# Mutating a nanobody against an Ltp-like lipoprotein domain

The target was a putative host cell surface-exposed lipoprotein from the Terrabacteria group with an Ltp-like helix-turn-helix region, and the sequence used may be just one domain of it. The site spanned helices rich in methionine, glutamine and arginine, along with loops carrying tyrosine and glycine.

Target sequence: MLKEAQAELEKKQKEQEASVPVEYKNALKQADSYANRMHMSKQGVYDQLTSEYGGKFTADAAQYAIDNVKSDWNNNALEQAKRYQSMMSMSTSRIYDQLTSQYGGKFTPEEAQYAIDNLGN

Starting nanobody (VHH, 123 residues): QVQLQESGGGLVQAGGSLRLSCTTSGLTFRYYILSWFRQAPGEEREFVGAILGSDGSTDYADSVKGRFTISRDNAKNTFYLQMNSLKTEDTAVYYCAANSQGYSRDDSDYPYWGQGTQVTVSS

Modelled complex:
């Protein structure tokens, strides 16, 4: 009974993994690193995954990755803001600009404001 | 296309100085974190320091703080590493790198790299 249930569970897990293209799985793995280790914005992760100088993943693989990655985008903005403030001594106004710039962090205004509000004045 | 190119490496005696340059093209310099890394033979690549293109804010590894200075010239799209009081332990290939998506000291977070320049500090 227990051995048969464990074998059936393992079979289903293997079938599910086999149904996802390898490029999609690899894109999701990279998205997890960009989002959760580097604390990038959602748009930044997508752009890094598809970039000629980054992942070179297809748009479909990158879209799958950002749809399935688990990350707290508000917290990512806050972690980046803390690094700018403590390591580079940036003002909060400069941090907001760096976080929201389309040439920089690409966070939403709401995410950047969350970060500023939680840095502690 | 984004390109970074280091120059200024060479042989120097301990206690001496060198200045490295990194010339960039194809990037919006103002929003980039512009960093130096180094790698000695058989070692992992390590962070040396960084400068933010917009306001010149800097960060340095503890091992080089007070001896190395990073500066930039926005008009030339170039940033520099001034290395003073060099030690034999500073011998490495030095790389410049750039990233705009978030500050990090981790080399795996940088998408744009130069090809490296050798610095050799003799005793």
């Amino acid at each position: 009974m227990l051995k048969e249930a464990q074998a059936e569970l393992e079979k289903k897990q293997k079938e599910q993994e086999a149904s996802v293209p390898v490029e999609y799985k690899n894109a999701l793995k990279q998205a997890d690193s960009y989002a959760n280790r580097m604390h990038m914005s959602k748009q930044g992760v997508y752009d890094q995954l598809t970039s000629e100088y980054g992942g070179k993943f297809t748009a479909d693989a990158a879209q799958y990755a950002i749809d399935n990655v688990k990350s707290d985008w508000n917290n990512n903005a806050l972690e980046q803001a803390k690094r700018y403030q403590s390591m580079m001594s940036m003002s909060t106004s400069r941090i907001y600009d760096q976080l929201t710039s389309q040439y920089g962090g690409k966070f939403t205004p709401e995410e950047a404001q969350y970060a500023i509000d939680n840095l502690g004045n | 296309q984004v390109q970074l190119q280091e120059s200024g490496g060479g042989l120097v005696q301990a206690g001496g100085s060198l200045r490295l340059s990194c010339t960039t093209s194809g990037l919006t310099f103002r929003y980039y974190i512009l960093s130096w890394f180094r790698q000695a033979p058989g070692e992992e690549r390590e962070f040396v320091g960084a400068i933010l293109g917009s306001d010149g804010s800097t960060d340095y590894a503890d091992s080089v703080k007070g001896r190395f200075t990073i500066s930039r010239d926005n008009a030339k799209n170039t940033f520099y590493l001034q290395m003073n009081s060099l030690k034999t332990e500073d011998t490495a290939v030095y790389y410049c790198a750039a990233n705009s998506q978030g500050y990090s000291r981790d080399d795996s977070d940088y998408p744009y790299w130069g090809q490296g320049t050798q610095v050799t500090v003799s005793s």

Every structure and effect on binding here is a prediction, presumably a reasonable guess, and none was measured. Numbering runs sequentially along each chain and follows no antibody scheme. Both chains have a Tyr103.

In the starting model, the binder's Tyr103 in CDR3 lay against target Arg83, Tyr84, Met87 and Met88, while binder Asp106 and Asp109 paired with target Arg37. CDR2 covered target Met87, Met88 and Met90, and CDR1 rested on target Tyr103. Binder Val2, Pro111 and Tyr112 gathered around target Tyr53.

## Trial 1: G102A

G102A in CDR3 was computed to be favorable and became the current lead. The glycine had only grazed target Met38, Gln80 and Tyr84, and alanine added a light touch on Met40. Binder Ser100 gained a backbone hydrogen bond to target Gln98, while binder Tyr103 stopped packing against target Arg83. The methyl group may have filled a little space or steadied the loop, since alanine allows fewer backbone shapes than glycine.

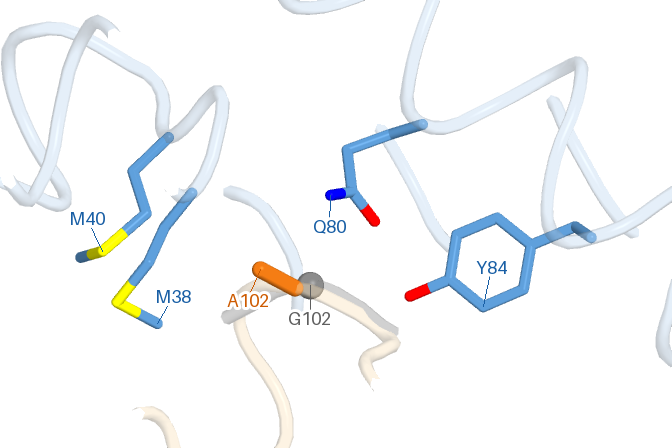
G102A, with the old residue in gray, the new side chain in orange and target Met38, Met40, Gln80 and Tyr84 in blue. Only one of the repeated predictions is pictured each time, with dashes for its possible hydrogen bonds; the text goes by what most predictions agree on, which may be fewer bonds.

## Trial 2: D55S, S108E and P111L

Together, D55S, S108E and P111L were predicted to strengthen binding, and all three were kept. Each old residue had made only glancing contact in the current lead. Now Ser55 in CDR2 sat against target Arg94, while in CDR3 Glu108 formed a salt bridge with target Arg37 and Leu111 covered target Gln48 and Tyr53. Glutamate offers reach and a complementary charge, and leucine more nonpolar surface, but their contributions were not separated.

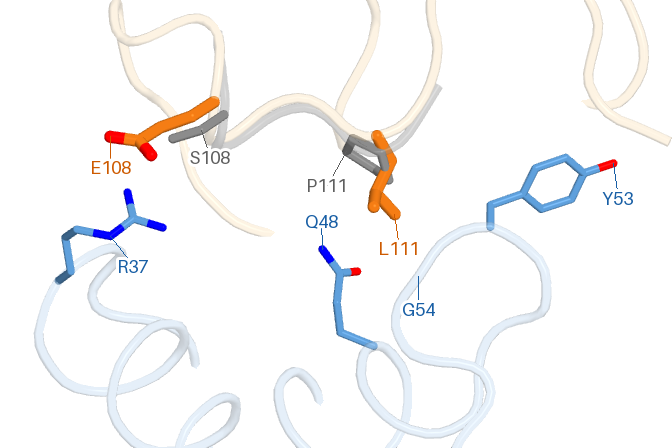
P111L and S108E beside target Arg37, Gln48 and Tyr53.

## Trial 3: Y31S, S100T and Q101G

Y31S, S100T and Q101G left predicted binding about the same, so the current lead stayed. In CDR1, Ser31 still met target Tyr103 but lacked the tyrosine's contact with target Ser101 and its backbone hydrogen bond to Gln98. In CDR3, Thr100 lost a hydrogen bond to the backbone of target Tyr103, and Gly101 gave up packing on target Met40 and Gly44 and a bond to Gln48. New contacts may have compensated, including binder Arg30 against target Tyr103 and a hydrogen bond from binder Tyr112 to the backbone of target Tyr53.

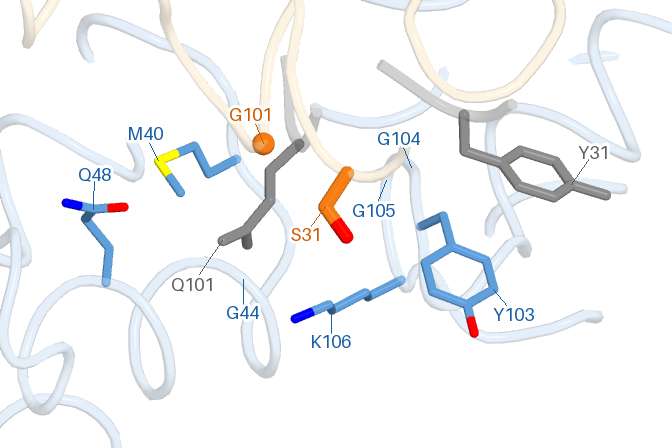
Q101G and Y31S with target Met40, Gly44, Gln48 and Tyr103.

## Trial 4: S100T

Alone, S100T was computed to be unfavorable and was dropped. The serine's hydrogen bond to the backbone of target Tyr103 gave way to a threonine bond with target Gln48. Binder Val2 and Tyr31 also lost their backbone hydrogen bonds, and binder Thr28 left target Tyr103. In this setting, fitting the branched side chain seemed to cost contacts elsewhere.

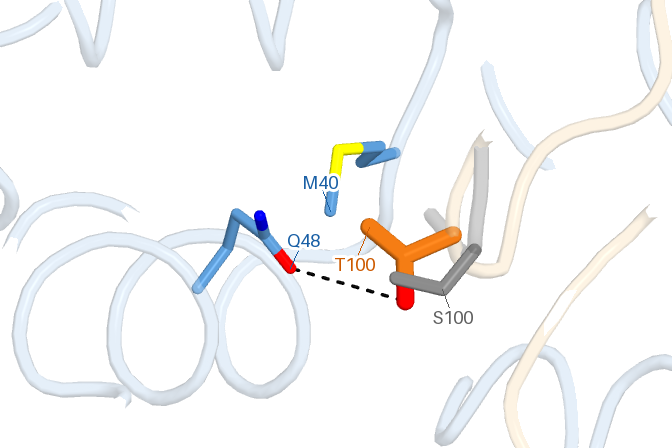
S100T near target Met40 and Gln48, with the old binder laid onto the new pose.

## Trial 5: Y31R, Y103G and Y112F

The variant with Y31R, Y103G and Y112F was predicted to bind far worse and was discarded. It could not be placed reliably, so its contacts were unknown. Glycine removed the ring that had lain on target Tyr84, Met87 and Met88, a plausible cause, although the tyrosines facing target Tyr103 and Tyr53 changed too.

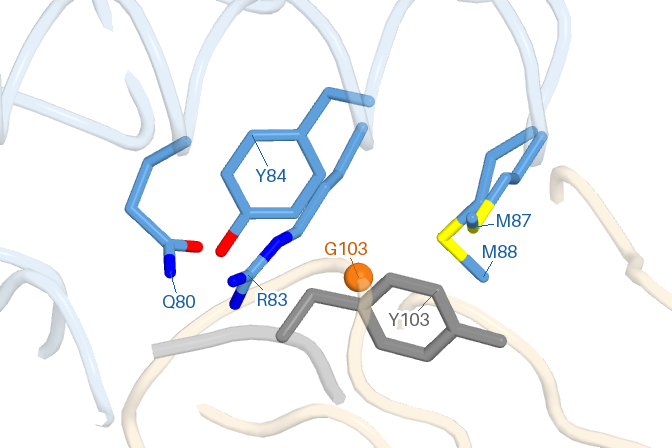
Y103G laid onto the earlier pose, with target Tyr84, Met87 and Met88.

## Trial 6: L52S, S54W and N99Q

L52S, S54W and N99Q were predicted to weaken binding and were not kept. Leu52 in CDR2 had nestled against target Met88, Met90 and Gln98, whereas serine hardly reached Met88. Binder Trp54 gained packing on target Met90 and Arg94, and Gln99 in CDR3 stayed marginal. Binder Ser55, Asp59 and Tyr103 also lost some packing, suggesting that the added ring could not make up for a looser fit around the methionines.

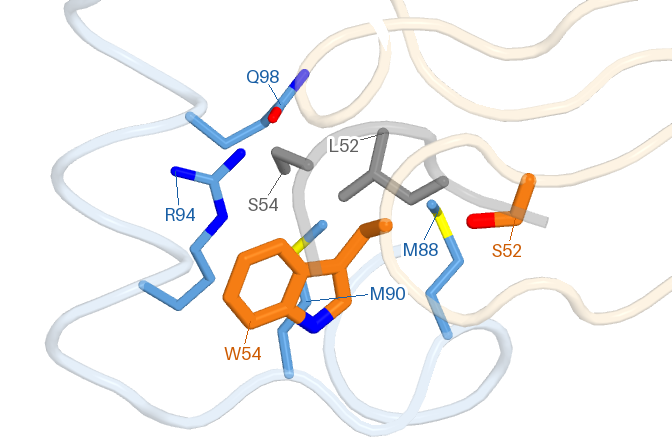
S54W and L52S with target Met88, Met90, Arg94 and Gln98.

## Trial 7: A50F, S57Y and Y103W

A50F, S57Y and Y103W were computed to be highly unfavorable, leaving the current lead in place. All three original residues had been at or near target Met88, and each became larger. Crowding was a reasonable suspicion, but there was no dependable pose to check it against.

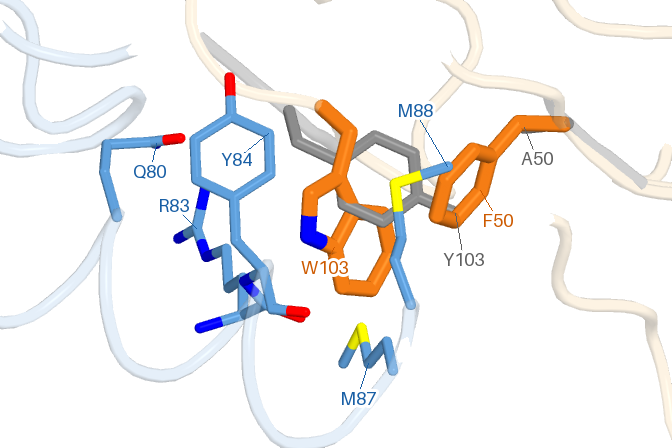
Y103W and A50F laid onto the earlier pose, with target Tyr84, Met87 and Met88.

## Trial 8: T58R, Y103K and S104G

With T58R, Y103K and S104G, the nanobody was predicted to bind much worse, and the set was rejected. Its position on the target became uncertain. Binder Thr58 and Ser104 had only brushed the surface, while binder Tyr103 had been well seated. A lysine there would bring positive charge to a largely nonpolar patch beside target Arg83, which may have contributed.

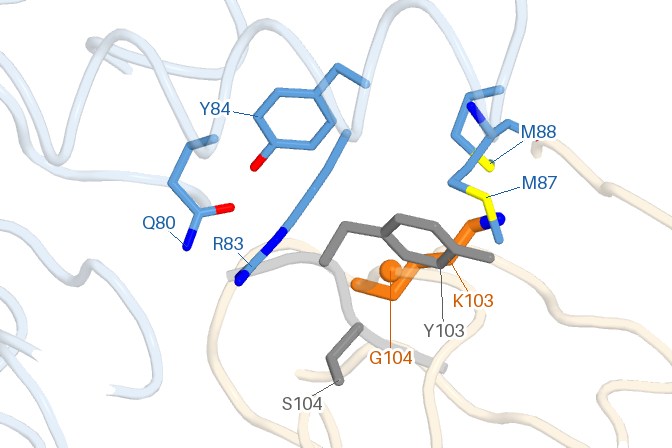
Y103K and S104G with target Gln80, Arg83, Tyr84, Met87 and Met88.

## Trial 9: Y31R, S55H and Y103S

Y31R, S55H and Y103S were predicted to weaken binding greatly and were set aside. Again no trustworthy pose emerged. Serine has a hydroxyl but lacks the broad face that tyrosine had offered the target's methionines. Arginine near target Tyr103, or histidine beside target Arg94, could also have mattered.

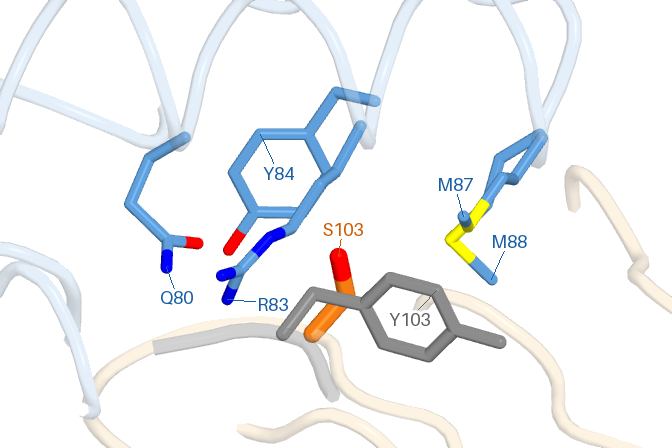
Y103S laid onto the earlier pose, with target Tyr84, Met87 and Met88.

## Trial 10: Q101G

Q101G by itself was computed to be unfavorable and was not adopted. The glutamine had lain along target Met40 and Gly44 and hydrogen-bonded to Gln48. Glycine merely skimmed target Met40, Gly104 and Gly105. Unlike in trial 3, nothing was gained elsewhere, so the missing side chain probably went uncompensated.

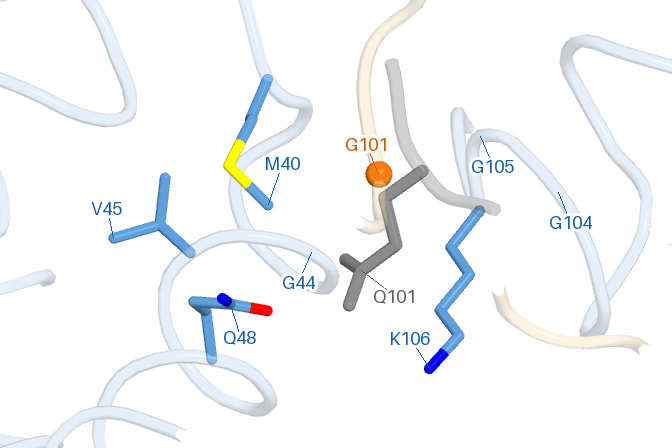
Q101G among target Met40, Gly44, Gln48, Gly104 and Gly105.

## Trial 11: Y31F, I51Q and S57G

The combination of Y31F, I51Q and S57G was predicted to bind far worse, and the current lead stood. Binder Phe31 kept target Tyr103 but lost Gln98 and Ser101. In CDR2, Gln51 had no stable target contact and Gly57 gave up the serine's packing on target Met88. The pose shifted, bringing binder Gly26 and Leu27 onto target Tyr53, so the cost could not be assigned to one mutation.

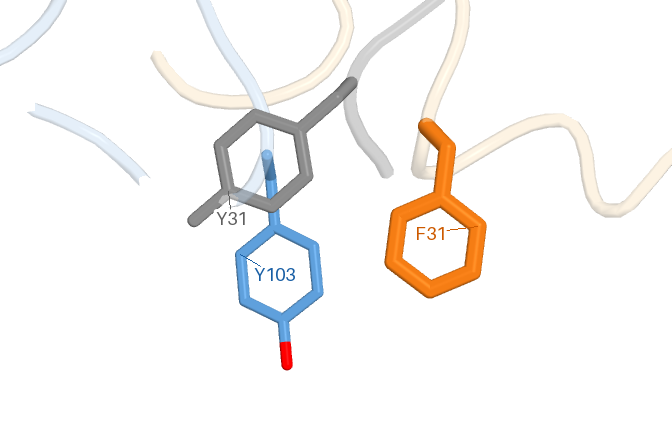
Y31F beside target Tyr103, with the old binder laid onto the new pose.

## Trial 12: Y31S

On its own, Y31S was predicted to weaken binding and was dropped. Serine preserved contact with target Tyr103, but the packing on target Ser101 and backbone bond to Gln98 disappeared. Binder Leu52, Asp59 and Ser100 picked up contacts while Val2, Thr28 and Ser55 lost some, apparently a poor exchange in this background.

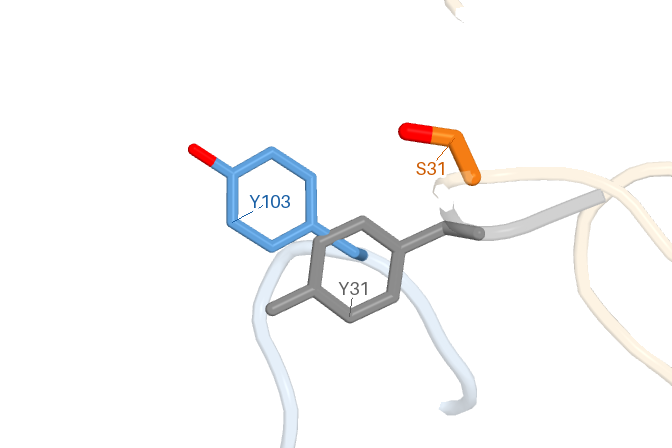
Y31S beside target Tyr103, with the old binder laid onto the new pose.

## Trial 13: S54P

S54P in CDR2 was computed to be strongly unfavorable and was rejected. The serine had scarcely touched target Arg94 and Gln98. Proline pressed against Gln98, but binder Tyr31 lost its backbone bond to that residue, and CDR1 lost some packing on target Ser101 and Tyr103. Proline restricts the backbone and has no amide hydrogen, so it may have distorted the loop. The contacts alone did not explain so large an effect.

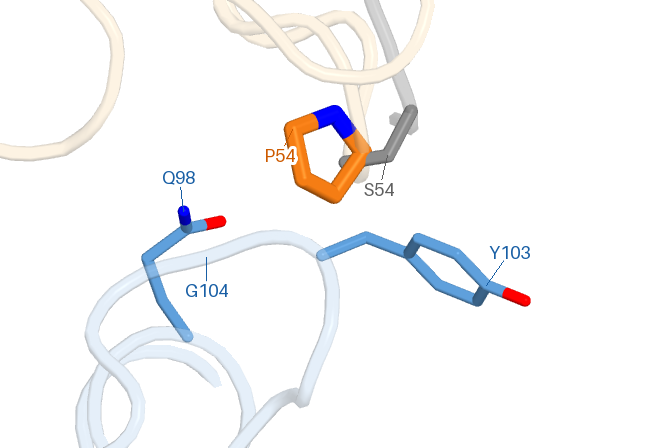
S54P with target Gln98, Tyr103 and Gly104, with the old binder laid onto the new pose.

## Trial 14: Y31S, Y103L and Y112R

A variant carrying Y31S, Y103L and Y112R was predicted to bind worse and was not kept. Binder Leu103 retained the backbone hydrogen bonds to target Gln80 and Arg83 and still covered Tyr84, Met87 and Met88, suggesting that a nonpolar side chain of moderate size could hold the pose. Binder Arg112 stayed against target Tyr53, but Ser31 nearly lost target Tyr103. Since Y31S alone had also been unfavorable, leucine's own effect remained unclear.

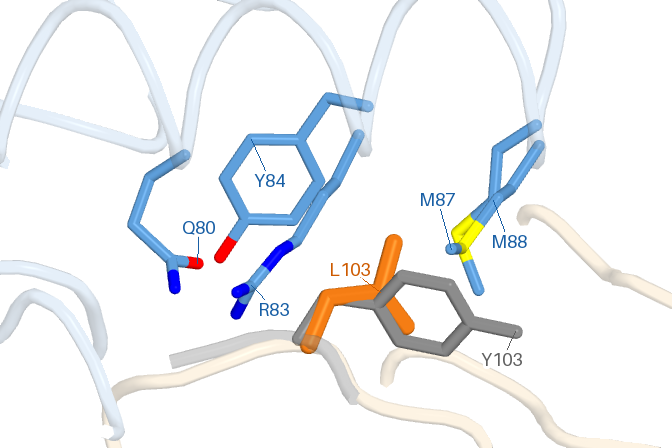
Y103L with target Gln80, Arg83, Tyr84, Met87 and Met88.

## Trial 15: Y31S, S100T and Y110I

Y31S, S100T and Y110I were predicted to strengthen binding, and this variant became the current lead. Binder Ser31 kept only the contact with target Tyr103, and Thr100 hydrogen-bonded to target Gln48 in place of the Tyr103 backbone. Binder Leu52, Asp59 and Leu111 gained packing on target Tyr84, Met88 and Met38, respectively, while binder Val2, Ser55 and Gln101 gave up contacts.

Position 110 in CDR3 had no lasting target contact before or after. Because Y31S and S100T had each been unfavorable alone, isoleucine may have helped the loop accommodate them. Y110I was never tried alone, however, and the other two may have compensated for each other.

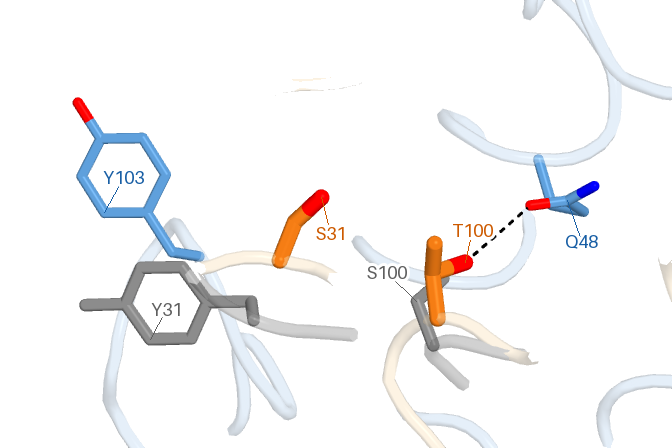
Y31S and S100T with target Gln48 and Tyr103, with the old binder laid onto the new pose.

## Trial 16: S31T, S54A and D59Y

S31T, S54A and D59Y were computed to be very unfavorable and were discarded. In the current lead, binder Ser31 touched target Tyr103, Ser54 hydrogen-bonded to target Gln98, and Asp59 lay against target Met87 and Met88. Losing the hydroxyl at 54 or adding bulk at 59 could have hurt, but the pose was too uncertain to tell.

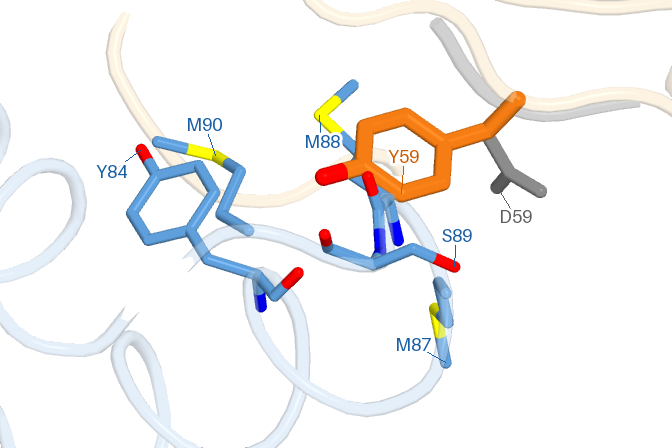
D59Y laid onto the earlier pose, with target Tyr84, Met87, Met88 and Met90.

## Trial 17: Y112P

Y112P in CDR3 was predicted to weaken binding sharply and was rejected. The tyrosine had rested on target Tyr53 and hydrogen-bonded to both its backbone and target Gln48. Proline kept none of this. The pose moved, and CDR2 lost packing on target Met87 and Met90. Both the missing side chain and proline's backbone constraint were plausible causes.

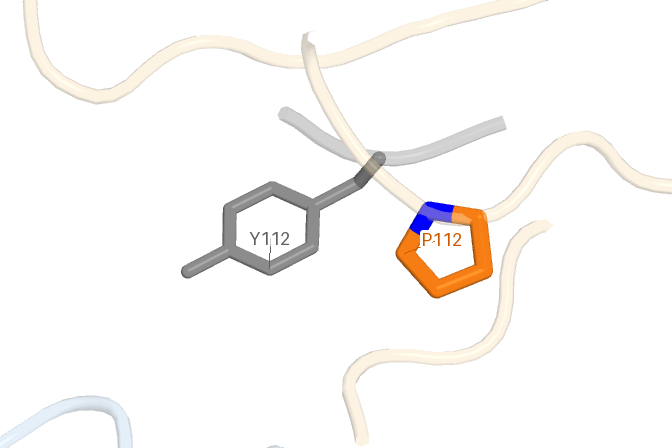
Y112P with the old binder laid onto the new pose and no target residue close enough to draw.

## The design with Y31S, D55S, S100T, G102A, S108E, Y110I and P111L

The best design came from trial 15 and included the mutations kept in trials 1 and 2. It was predicted to bind far better than the starting nanobody, with a confidently modelled interface.

Final sequence: QVQLQESGGGLVQAGGSLRLSCTTSGLTFRSYILSWFRQAPGEEREFVGAILGSSGSTDYADSVKGRFTISRDNAKNTFYLQMNSLKTEDTAVYYCAANTQAYSRDDEDILYWGQGTQVTVSS

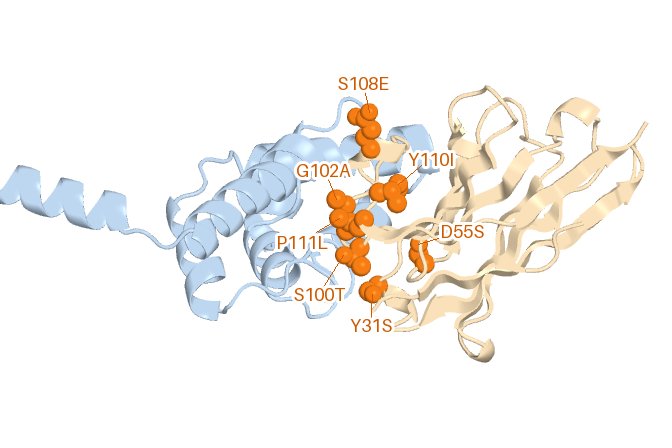
The final complex, with the target in pale blue, the binder in pale orange and side chains that differ from the start as orange spheres.

## What the predictions favored against this target

The predictions favored close coverage of target Tyr84, Met87, Met88 and Met90 by binder Tyr103 and Leu52, supported by Ser57 and Asp59. The backbone at binder position 103 also bonded to target Gln80 and Arg83. Of the replacements there, only leucine appeared in a reliably placed variant, though all came with other mutations.

Along the rest of CDR3, they favored a small alanine at 102, glutamine at 101 against target Gly44, and a tyrosine at 112 able to both pack and hydrogen-bond around target Tyr53 and Gln48. The best design also set acidic Glu108 and Asp109 against target Arg37, nonpolar Leu111 against Met38, and the Ser54 hydroxyl toward Gln98. Binder Ser31 on target Tyr103 and Thr100 on target Gln48 were favored only together and alongside Ile110, so single mutations were a poor guide to that combination.

The predictions argued against proline at binder positions 54 and 112, and against simply removing the Gln101 side chain. More tentatively, because those mutations came in groups, they also argued against tiny or charged residues at 103, shrinking Leu52, and crowding large aromatic rings around target Met88.